Designing a Minibinder Against a LAMTOR2 Homolog

A tyrosine projects from a helix toward an exposed strand edge on the target, an arthropod homolog of the Ragulator complex protein LAMTOR2. A 91-residue minibinder is modelled across this site. All structures and binding effects described here come from computation, and none has been measured.

Target sequence: MLKPRALVDILNQANTGGVRSSLLLNQDGVLLAFSGAVNREFKDARVKSAIASTVWNAYERTGRAAFNESGLNTLLIENDEGVCVVTKVSSLLLCLFADEGVGFGILKAKAEIIAKYLEEPLQKVSAC

Starting binder sequence: GARNLFREAGDELYDEQDERVARAGRRIKRLEHVSDEVFDRFVERFEEIYNSGEYSLEELFIKLLRLFMELLPGWRIYLSFPGRVIYARSQ

Backbone model:
């Protein structure tokens, strides 16, 4: 059985060093877990999650076929408001949203660490 | 160290795609924020191109990247596959 609090606690560990919020999504962009300020950042994160999941799916599908690759590892998007990293963990997507100026390398490394922490709890979810 | 991983990976960009995307992105005026209207237009255009069935997969990849750069000025996108990295930015 999925334990949302345990997932949120792991996501919250990412919310340092300029990371404002952390999200776990399914492949359709449905929000499964969230850590961050609930009011404004939650609404912004839902919109950005829809964009992120759409962009991820399109580029993974087309890039996998066009380049004969096994799949997309990481997506990073930066604008004047900040940086978003998306990476796959199990069958889900992990998203971190960070302030402007946070480096791509540091953000990508943090996402990879959090994804590793999520692997065991998420594998326990599908006992069916 | 770890903070330089993107620079090292960036050296593996495809030859011609980066230049074509950069030229397309320079034609889009920069927006200070993404508004709901811009987001809705992006999603509409993205879905039209993606579902059209008119393009090869490589052409589709480039068109979707260009659409991102054209409709979301000031945004940058970085894509990492096991064997290659693609980076593009709008001016």
């Amino acid at each position: 059985m999925l334990k949302p609090r345990a997932l949120v606690d792991i996501l919250n560990q990412a919310n340092t060093g300029g990371v404002r919020s952390s999200l776990l999504l399914n492949q359709d962009g449905v929000l499964l877990a969230f850590s961050g300020a609930v009011n404004r950042e939650f609404k912004d994160a839902r919109v950005k999650s829809a964009i992120a999941s759409t962009v991820w799916n399109a580029y993974e599908r087309t890039g996998r076929a066009a380049f004969n690759e096994s799949g997309l590892n990481t997506l990073l998007i930066e604008n004047d408001e900040g940086v978003c990293v998306v990476t796959k963990v199990s069958s889900l997507l992990l998203c971190l949203f960070a302030d402007e100026g946070v480096g791509f390398g540091i953000l990508k490394a943090k996402a990879e660490i959090i994804a590793k922490y999520l692997e065991e709890p998420l594998q326990k979810v599908s006992a069916c | 160290g770890a903070r330089n991983l993107f620079r090292e990976a960036g050296d593996e960009l495809y030859d011609e795609q980066d230049e074509r995307v950069a030229r397309a992105g320079r034609r889009i005026k920069r927006l200070e924020h993404v508004s709901d209207e811009v987001f809705d237009r992006f999603v509409e255009r993205f879905e039209e191109i993606y579902n059209s069935g008119e393009y090869s997969l490589e052409e589709l990849f480039i068109k979707l990247l260009r659409l991102f750069m054209e409709l979301l000025p000031g945004w940058r996108i970085y894509l990492s596959f096991p064997g290659r990295v693609i980076y593009a930015r709008s001016q």

At the start, the binder's third helix and first strand surround that tyrosine, Tyr59. The strand pairs with target residues Asn73 to Glu78, while the binder's second helix lies along the target helix. Each mutant is made from the running best, initially this design, and compared with it.

The first mutant has tryptophan in place of both Tyr14 and Phe39, threonine in place of Leu65 and tyrosine in place of Ile77, and its predicted affinity decreases. Beforehand, binder Leu65 and Ile77 both touch target Tyr59, and Phe39 rests against target Ile51. The mutant cannot be placed reliably on the target. Polar groups may disturb the packing around Tyr59, but the changes cannot be judged separately.

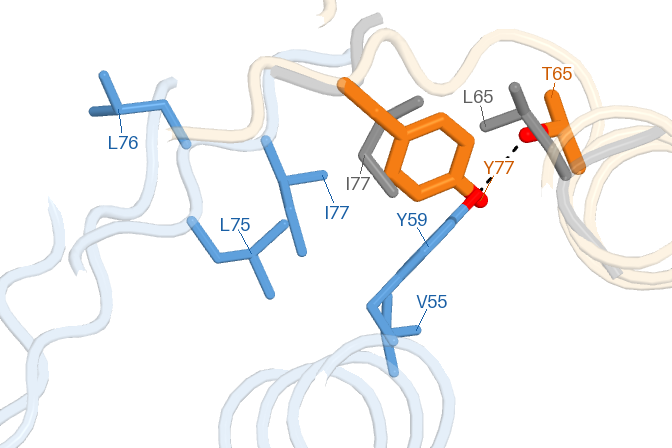
Tyrosine in place of binder Ile77 and threonine in place of Leu65 near target Val55, Tyr59 and Leu75, with old side chains gray, new ones orange and target residues blue. The close-ups each come from a single predicted structure, whose polar contacts are dashed; the text goes by what most predictions agree on, which may be fewer bonds.

Methionine in place of Phe6, lysine in place of Leu31, histidine in place of Phe42 and tyrosine in place of Phe61 are together predicted to diminish binding. Of these, only Phe61 in the third helix has substantial contacts, fitting among target Tyr59, Thr62, Gly63 and Phe67. An added hydroxyl may lack room there, though no dependable complex emerges to show it.

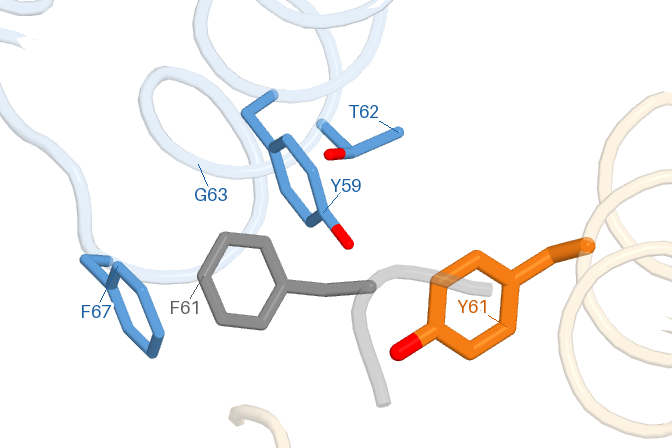
Tyrosine in place of binder Phe61, overlaid on the earlier pose, with target Tyr59, Thr62, Gly63 and Phe67.

With lysine in place of Pro82, the design is predicted to bind worse. The proline sits in the turn after the first strand, against target Glu69 and Asn73. Although lysine could attract the glutamate, the binder's position becomes uncertain, suggesting that a rigid turn matters more.

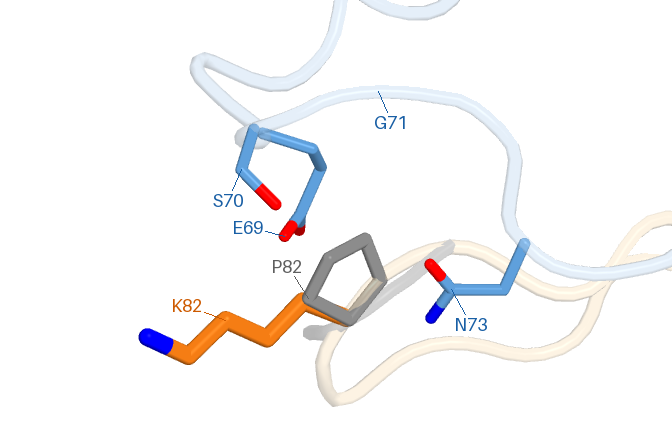
Lysine in place of binder Pro82 beside target Glu69, Ser70, Gly71 and Asn73.

Predicted affinity decreases with arginine in place of Tyr78. This first-strand tyrosine forms a backbone hydrogen bond with target Leu76 and lays its ring against Leu76 and Phe104. The mutant has no trustworthy placement, so in this arrangement the binder may depend on the ring's packing.

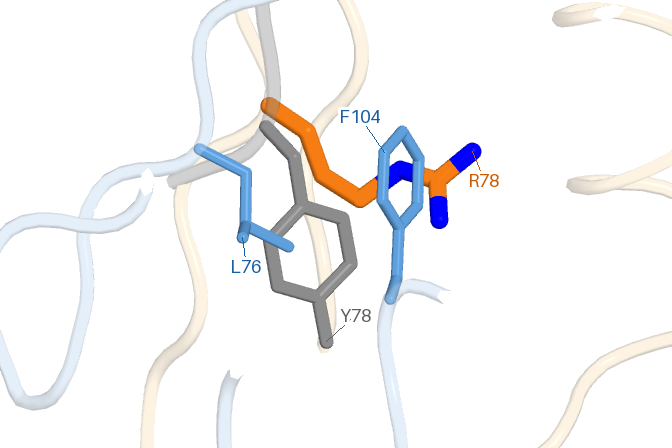
Arginine in place of binder Tyr78 with target Leu76 and Phe104.

Phenylalanine in place of Leu65 is predicted to diminish binding. The leucine presses against target Tyr59 from the third helix, and the model finds no convincing complex after the change. Both side chains are hydrophobic, which points to size or shape as the difficulty.

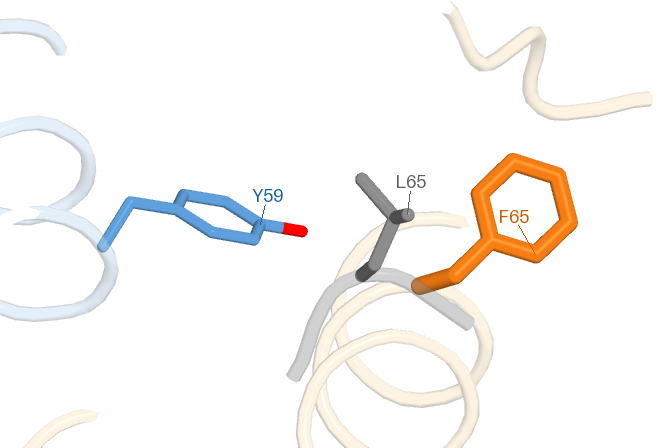
Phenylalanine in place of binder Leu65 next to target Tyr59.

When aspartate stands in place of Leu79, predicted affinity decreases. The leucine reaches from the first strand into a hydrophobic patch of target Tyr59, Leu72 and Leu75. Burying a carboxylate there would strip away its water without supplying a counter-charge, a likely reason that no clear binding mode remains.

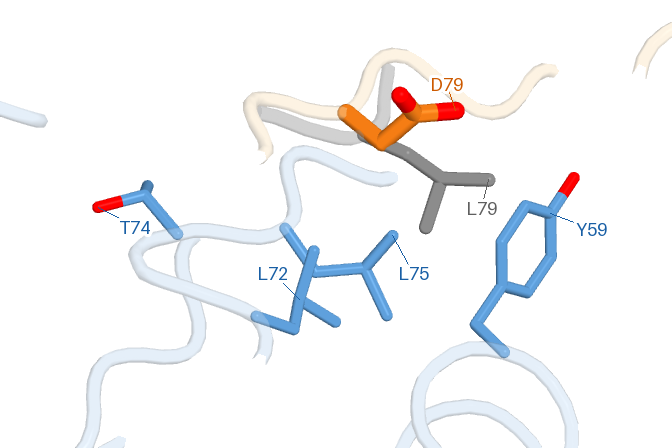
Aspartate in place of binder Leu79 among target Tyr59, Leu72, Thr74 and Leu75.

A mutant with phenylalanine in place of Arg3, arginine in place of Gln17, methionine in place of Phe42 and lysine in place of Leu65 is predicted to bind worse. Its placement is unresolved. Only Leu65 was firmly engaged, so a charge beside target Tyr59 is a plausible cause, though the other changes may contribute.

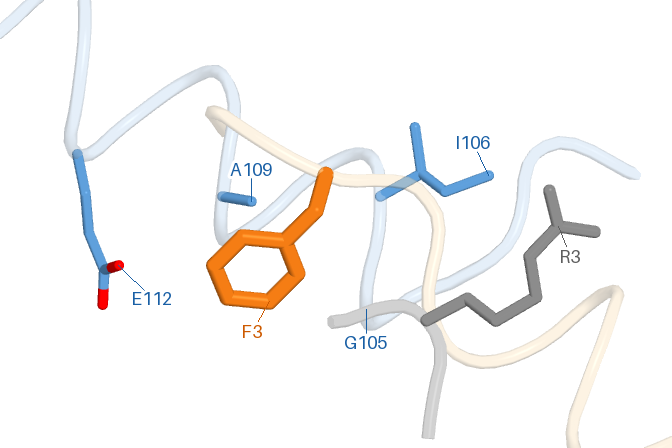
Phenylalanine in place of binder Arg3, overlaid on the earlier pose, with target Gly105, Ile106, Ala109 and Glu112.

Leucine in place of Arg3, by itself, is predicted to diminish binding. This residue near the binder's amino terminus has no consistent target contact, and the mutant gives no reliable complex. The contacts do not explain the result.

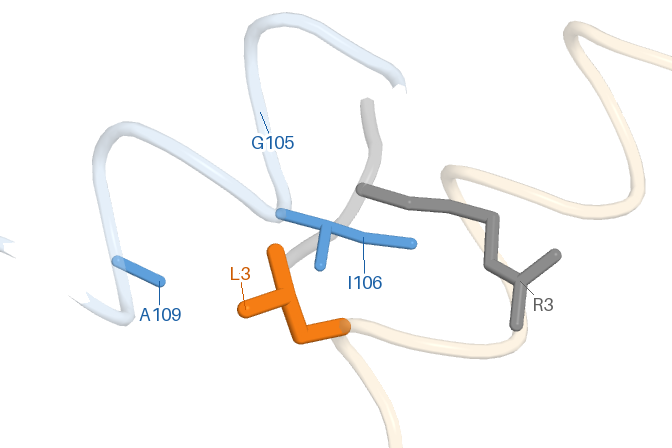
Leucine in place of binder Arg3, overlaid on the earlier pose, with target Gly105, Ile106 and Ala109.

With tyrosine in place of Asp18, glutamate in place of Arg20, leucine in place of Val38 and methionine in place of Leu79, predicted affinity increases. Met79 keeps the leucine's contacts with target Tyr59, Leu72 and Leu75, as suits a flexible hydrophobic chain. Tyr18 only grazes target Val8, and Glu20 and Leu38 make no lasting contact. The binder shifts, bringing its Phe39 to target Val55, Arg76 to Phe104 and Tyr78 to Lys108, while its turn releases target Glu69. No single change can be credited, and all four pass into the new running best.

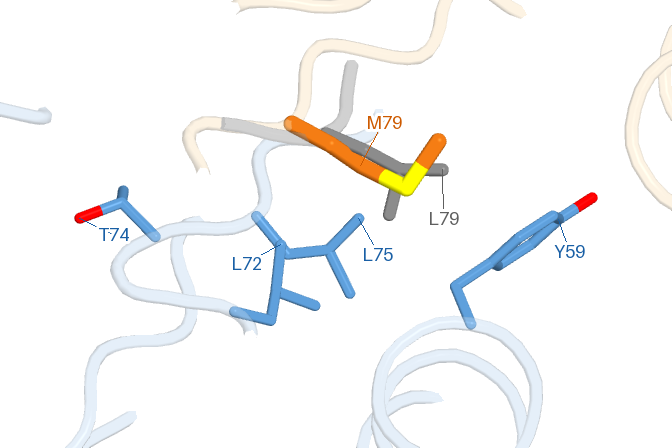
Methionine in place of binder Leu79 among target Tyr59, Leu72, Thr74 and Leu75.

Next come isoleucine in place of Phe6, asparagine in place of Glu8, aspartate in place of Glu12 and glutamine in place of Arg84, and predicted affinity decreases. The first three positions have no steady hold on the target before or after. On the second strand, Gln84 still touches target Phe67 but lacks the arginine's salt bridge to Glu69. That loss may contribute, although the binder also moves.

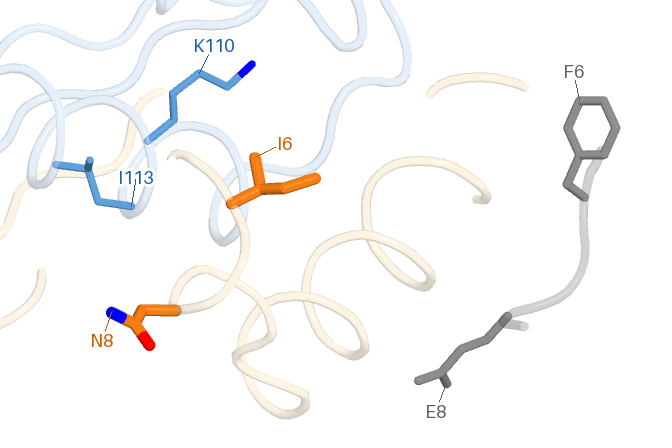
Isoleucine in place of binder Phe6 and asparagine in place of Glu8, with the old binder overlaid on the new pose, near target Lys110 and Ile113.

Tyrosine in place of Phe6, alanine in place of Asp15, histidine in place of Phe39 and leucine in place of Glu58 are predicted to diminish binding greatly. In the running best, Phe39 covers target Ile51, Thr54 and Val55, and Glu58 touches target Ala66. The more polar histidine may cover that largely nonpolar surface poorly, but with several changes and no credible complex, this remains conjecture.

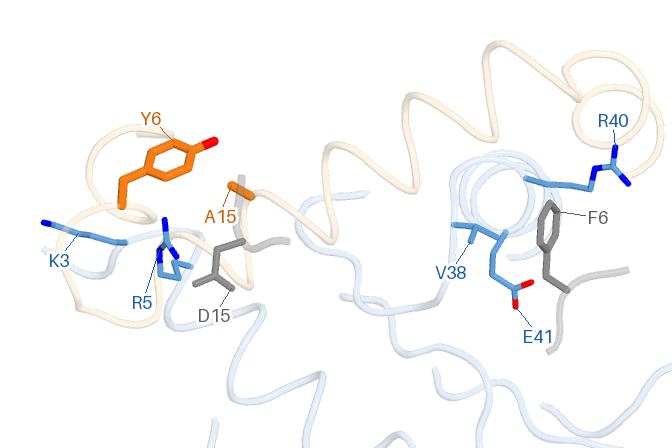
Tyrosine in place of binder Phe6 and alanine in place of Asp15, overlaid on the earlier pose, with target Lys3, Arg5, Val38, Arg40 and Glu41.

Predicted affinity decreases sharply with tyrosine in place of Arg26, aspartate in place of Glu32, leucine in place of Ser35 and glycine in place of Phe81. Only Phe81 was in steady contact, lying against target Gly63, Gly71 and Leu72. Glycines leave room for a ring to approach the target backbone. Removing that ring probably leaves a gap and loosens the binder's strand, and the mutant has no settled position.

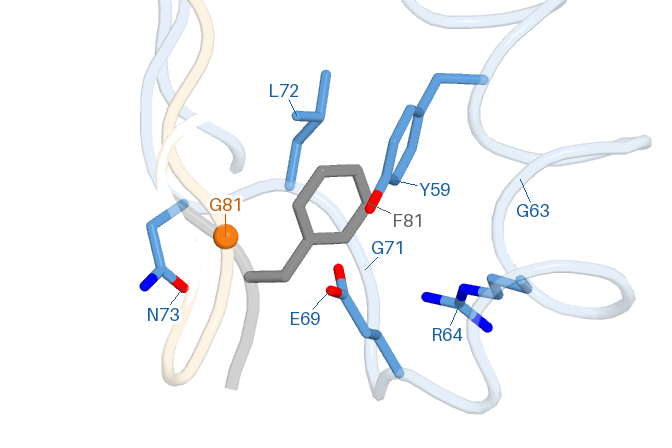
Glycine in place of binder Phe81 with target Gly63, Glu69, Gly71 and Leu72.

The mutant with leucine in place of Phe68 is predicted to bind worse. This third-helix ring only brushes target Tyr59 and Ile77, yet the complex becomes uncertain without it. Such light contacts explain little, and the ring may instead support the binder's own core.

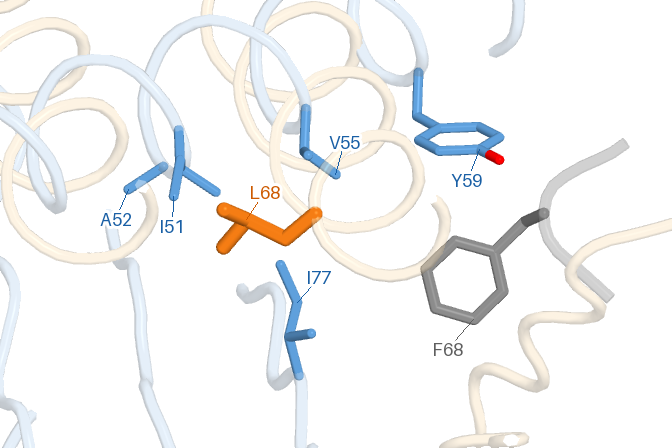
Leucine in place of binder Phe68, overlaid on the earlier pose, with target Ile51, Val55, Tyr59 and Ile77.

Arginine in place of Tyr78, tried on the present running best, is predicted to boost binding greatly. Arg78 keeps the backbone hydrogen bond to target Leu76 and the contact with Phe104, but gives up packing against Leu76 and Lys108. The binder shifts and its first helix engages: Glu16 forms a salt bridge with target Arg61, Gln17 meets Thr62, and Glu20 meets Ala58. Binder Phe39 leaves target Ile51 and Val55. Because the same change lowered predicted affinity in the starting design, its benefit appears to depend on one or more of the four intervening changes, perhaps through this new seating. Arg78 joins the running best.

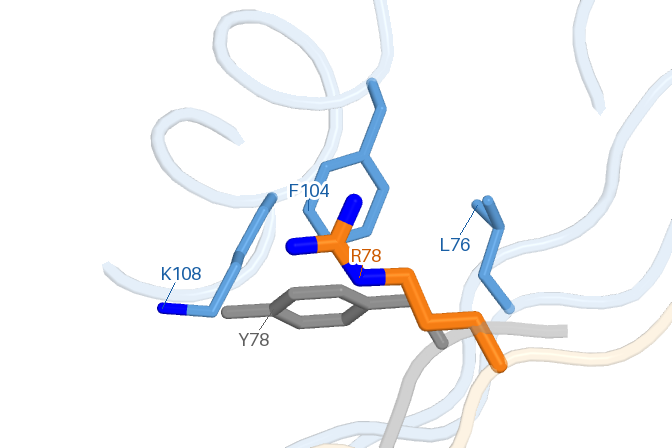
Arginine in place of binder Tyr78 with target Leu76, Phe104 and Lys108.

With leucine in place of Gln17, glycine in place of Glu32, tyrosine in place of Glu58 and serine in place of Met79, the design is predicted to bind far worse. Leu17 and Tyr58 keep their predecessors' contacts, but Gly32 loses target Ile51, and Ser79 touches target Tyr59 without reaching Leu72. Binder Glu16 also loses its salt bridge. An underfilled hydrophobic patch and a first helix loosened by glycine could both contribute.

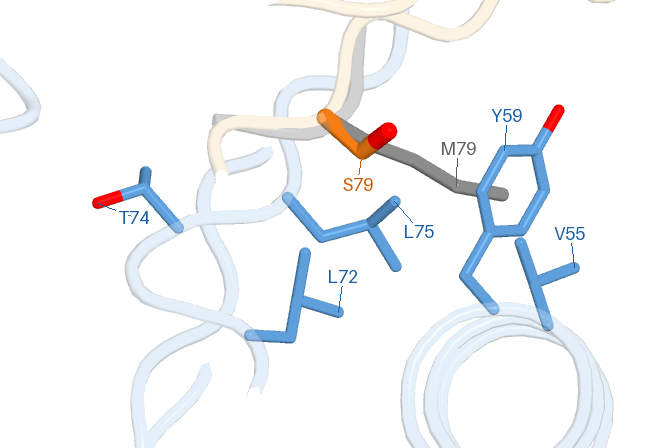
Serine in place of binder Met79 among target Val55, Tyr59, Leu72 and Leu75.

Isoleucine in place of Leu31 is predicted to diminish binding severely. The leucine holds the first helix against target Ala50 and Ile51, whereas isoleucine merely skims target Lys43. The binder shifts, returning Phe39 and Phe46 to the target helix and losing the contacts recently gained by Glu16, Gln17 and Glu20. Branching nearer the backbone apparently suffices to upset the first helix's seating.

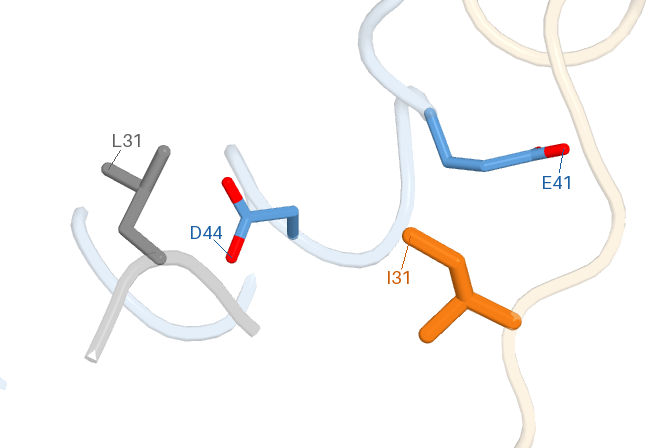
Isoleucine in place of binder Leu31, with the old binder overlaid on the new pose, near target Glu41 and Asp44.

The best design overall carries Tyr18, Glu20, Leu38, Arg78 and Met79. It is predicted to bind far better than the start, and its interface is modelled with confidence.

Final binder sequence: GARNLFREAGDELYDEQYEEVARAGRRIKRLEHVSDELFDRFVERFEEIYNSGEYSLEELFIKLLRLFMELLPGWRIRMSFPGRVIYARSQ

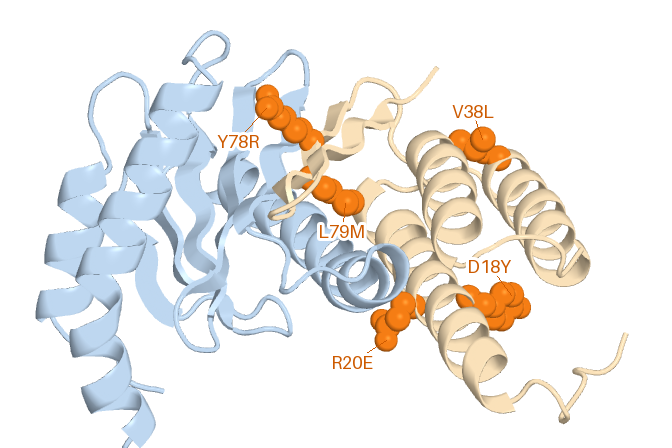
The whole final complex, with the target pale blue, the binder pale orange and side chains that differ from the start as orange spheres.

The predictions favor a binder that pairs a strand with the target's edge from Asn73 to Glu78 and surrounds target Tyr59 with hydrophobic side chains: phenylalanine at 61 and 68, leucine at 65, and methionine or leucine at 79. Beside the target loop they favor the ring of Phe81 and the rigid turn at Pro82, with Arg84 against target Phe67.

Arginine at 78 is favored only alongside the other retained changes. In that setting the first helix shares the interface, with acidic residues at 16 and 20 pairing with target Arg61 and leucine at 31 meeting target Ala50 and Ile51. The predictions argue against charged or small polar residues near Tyr59, an aromatic ring at 65, isoleucine at 31 and, for reasons the contacts leave open, a hydrophobic residue in place of Arg3.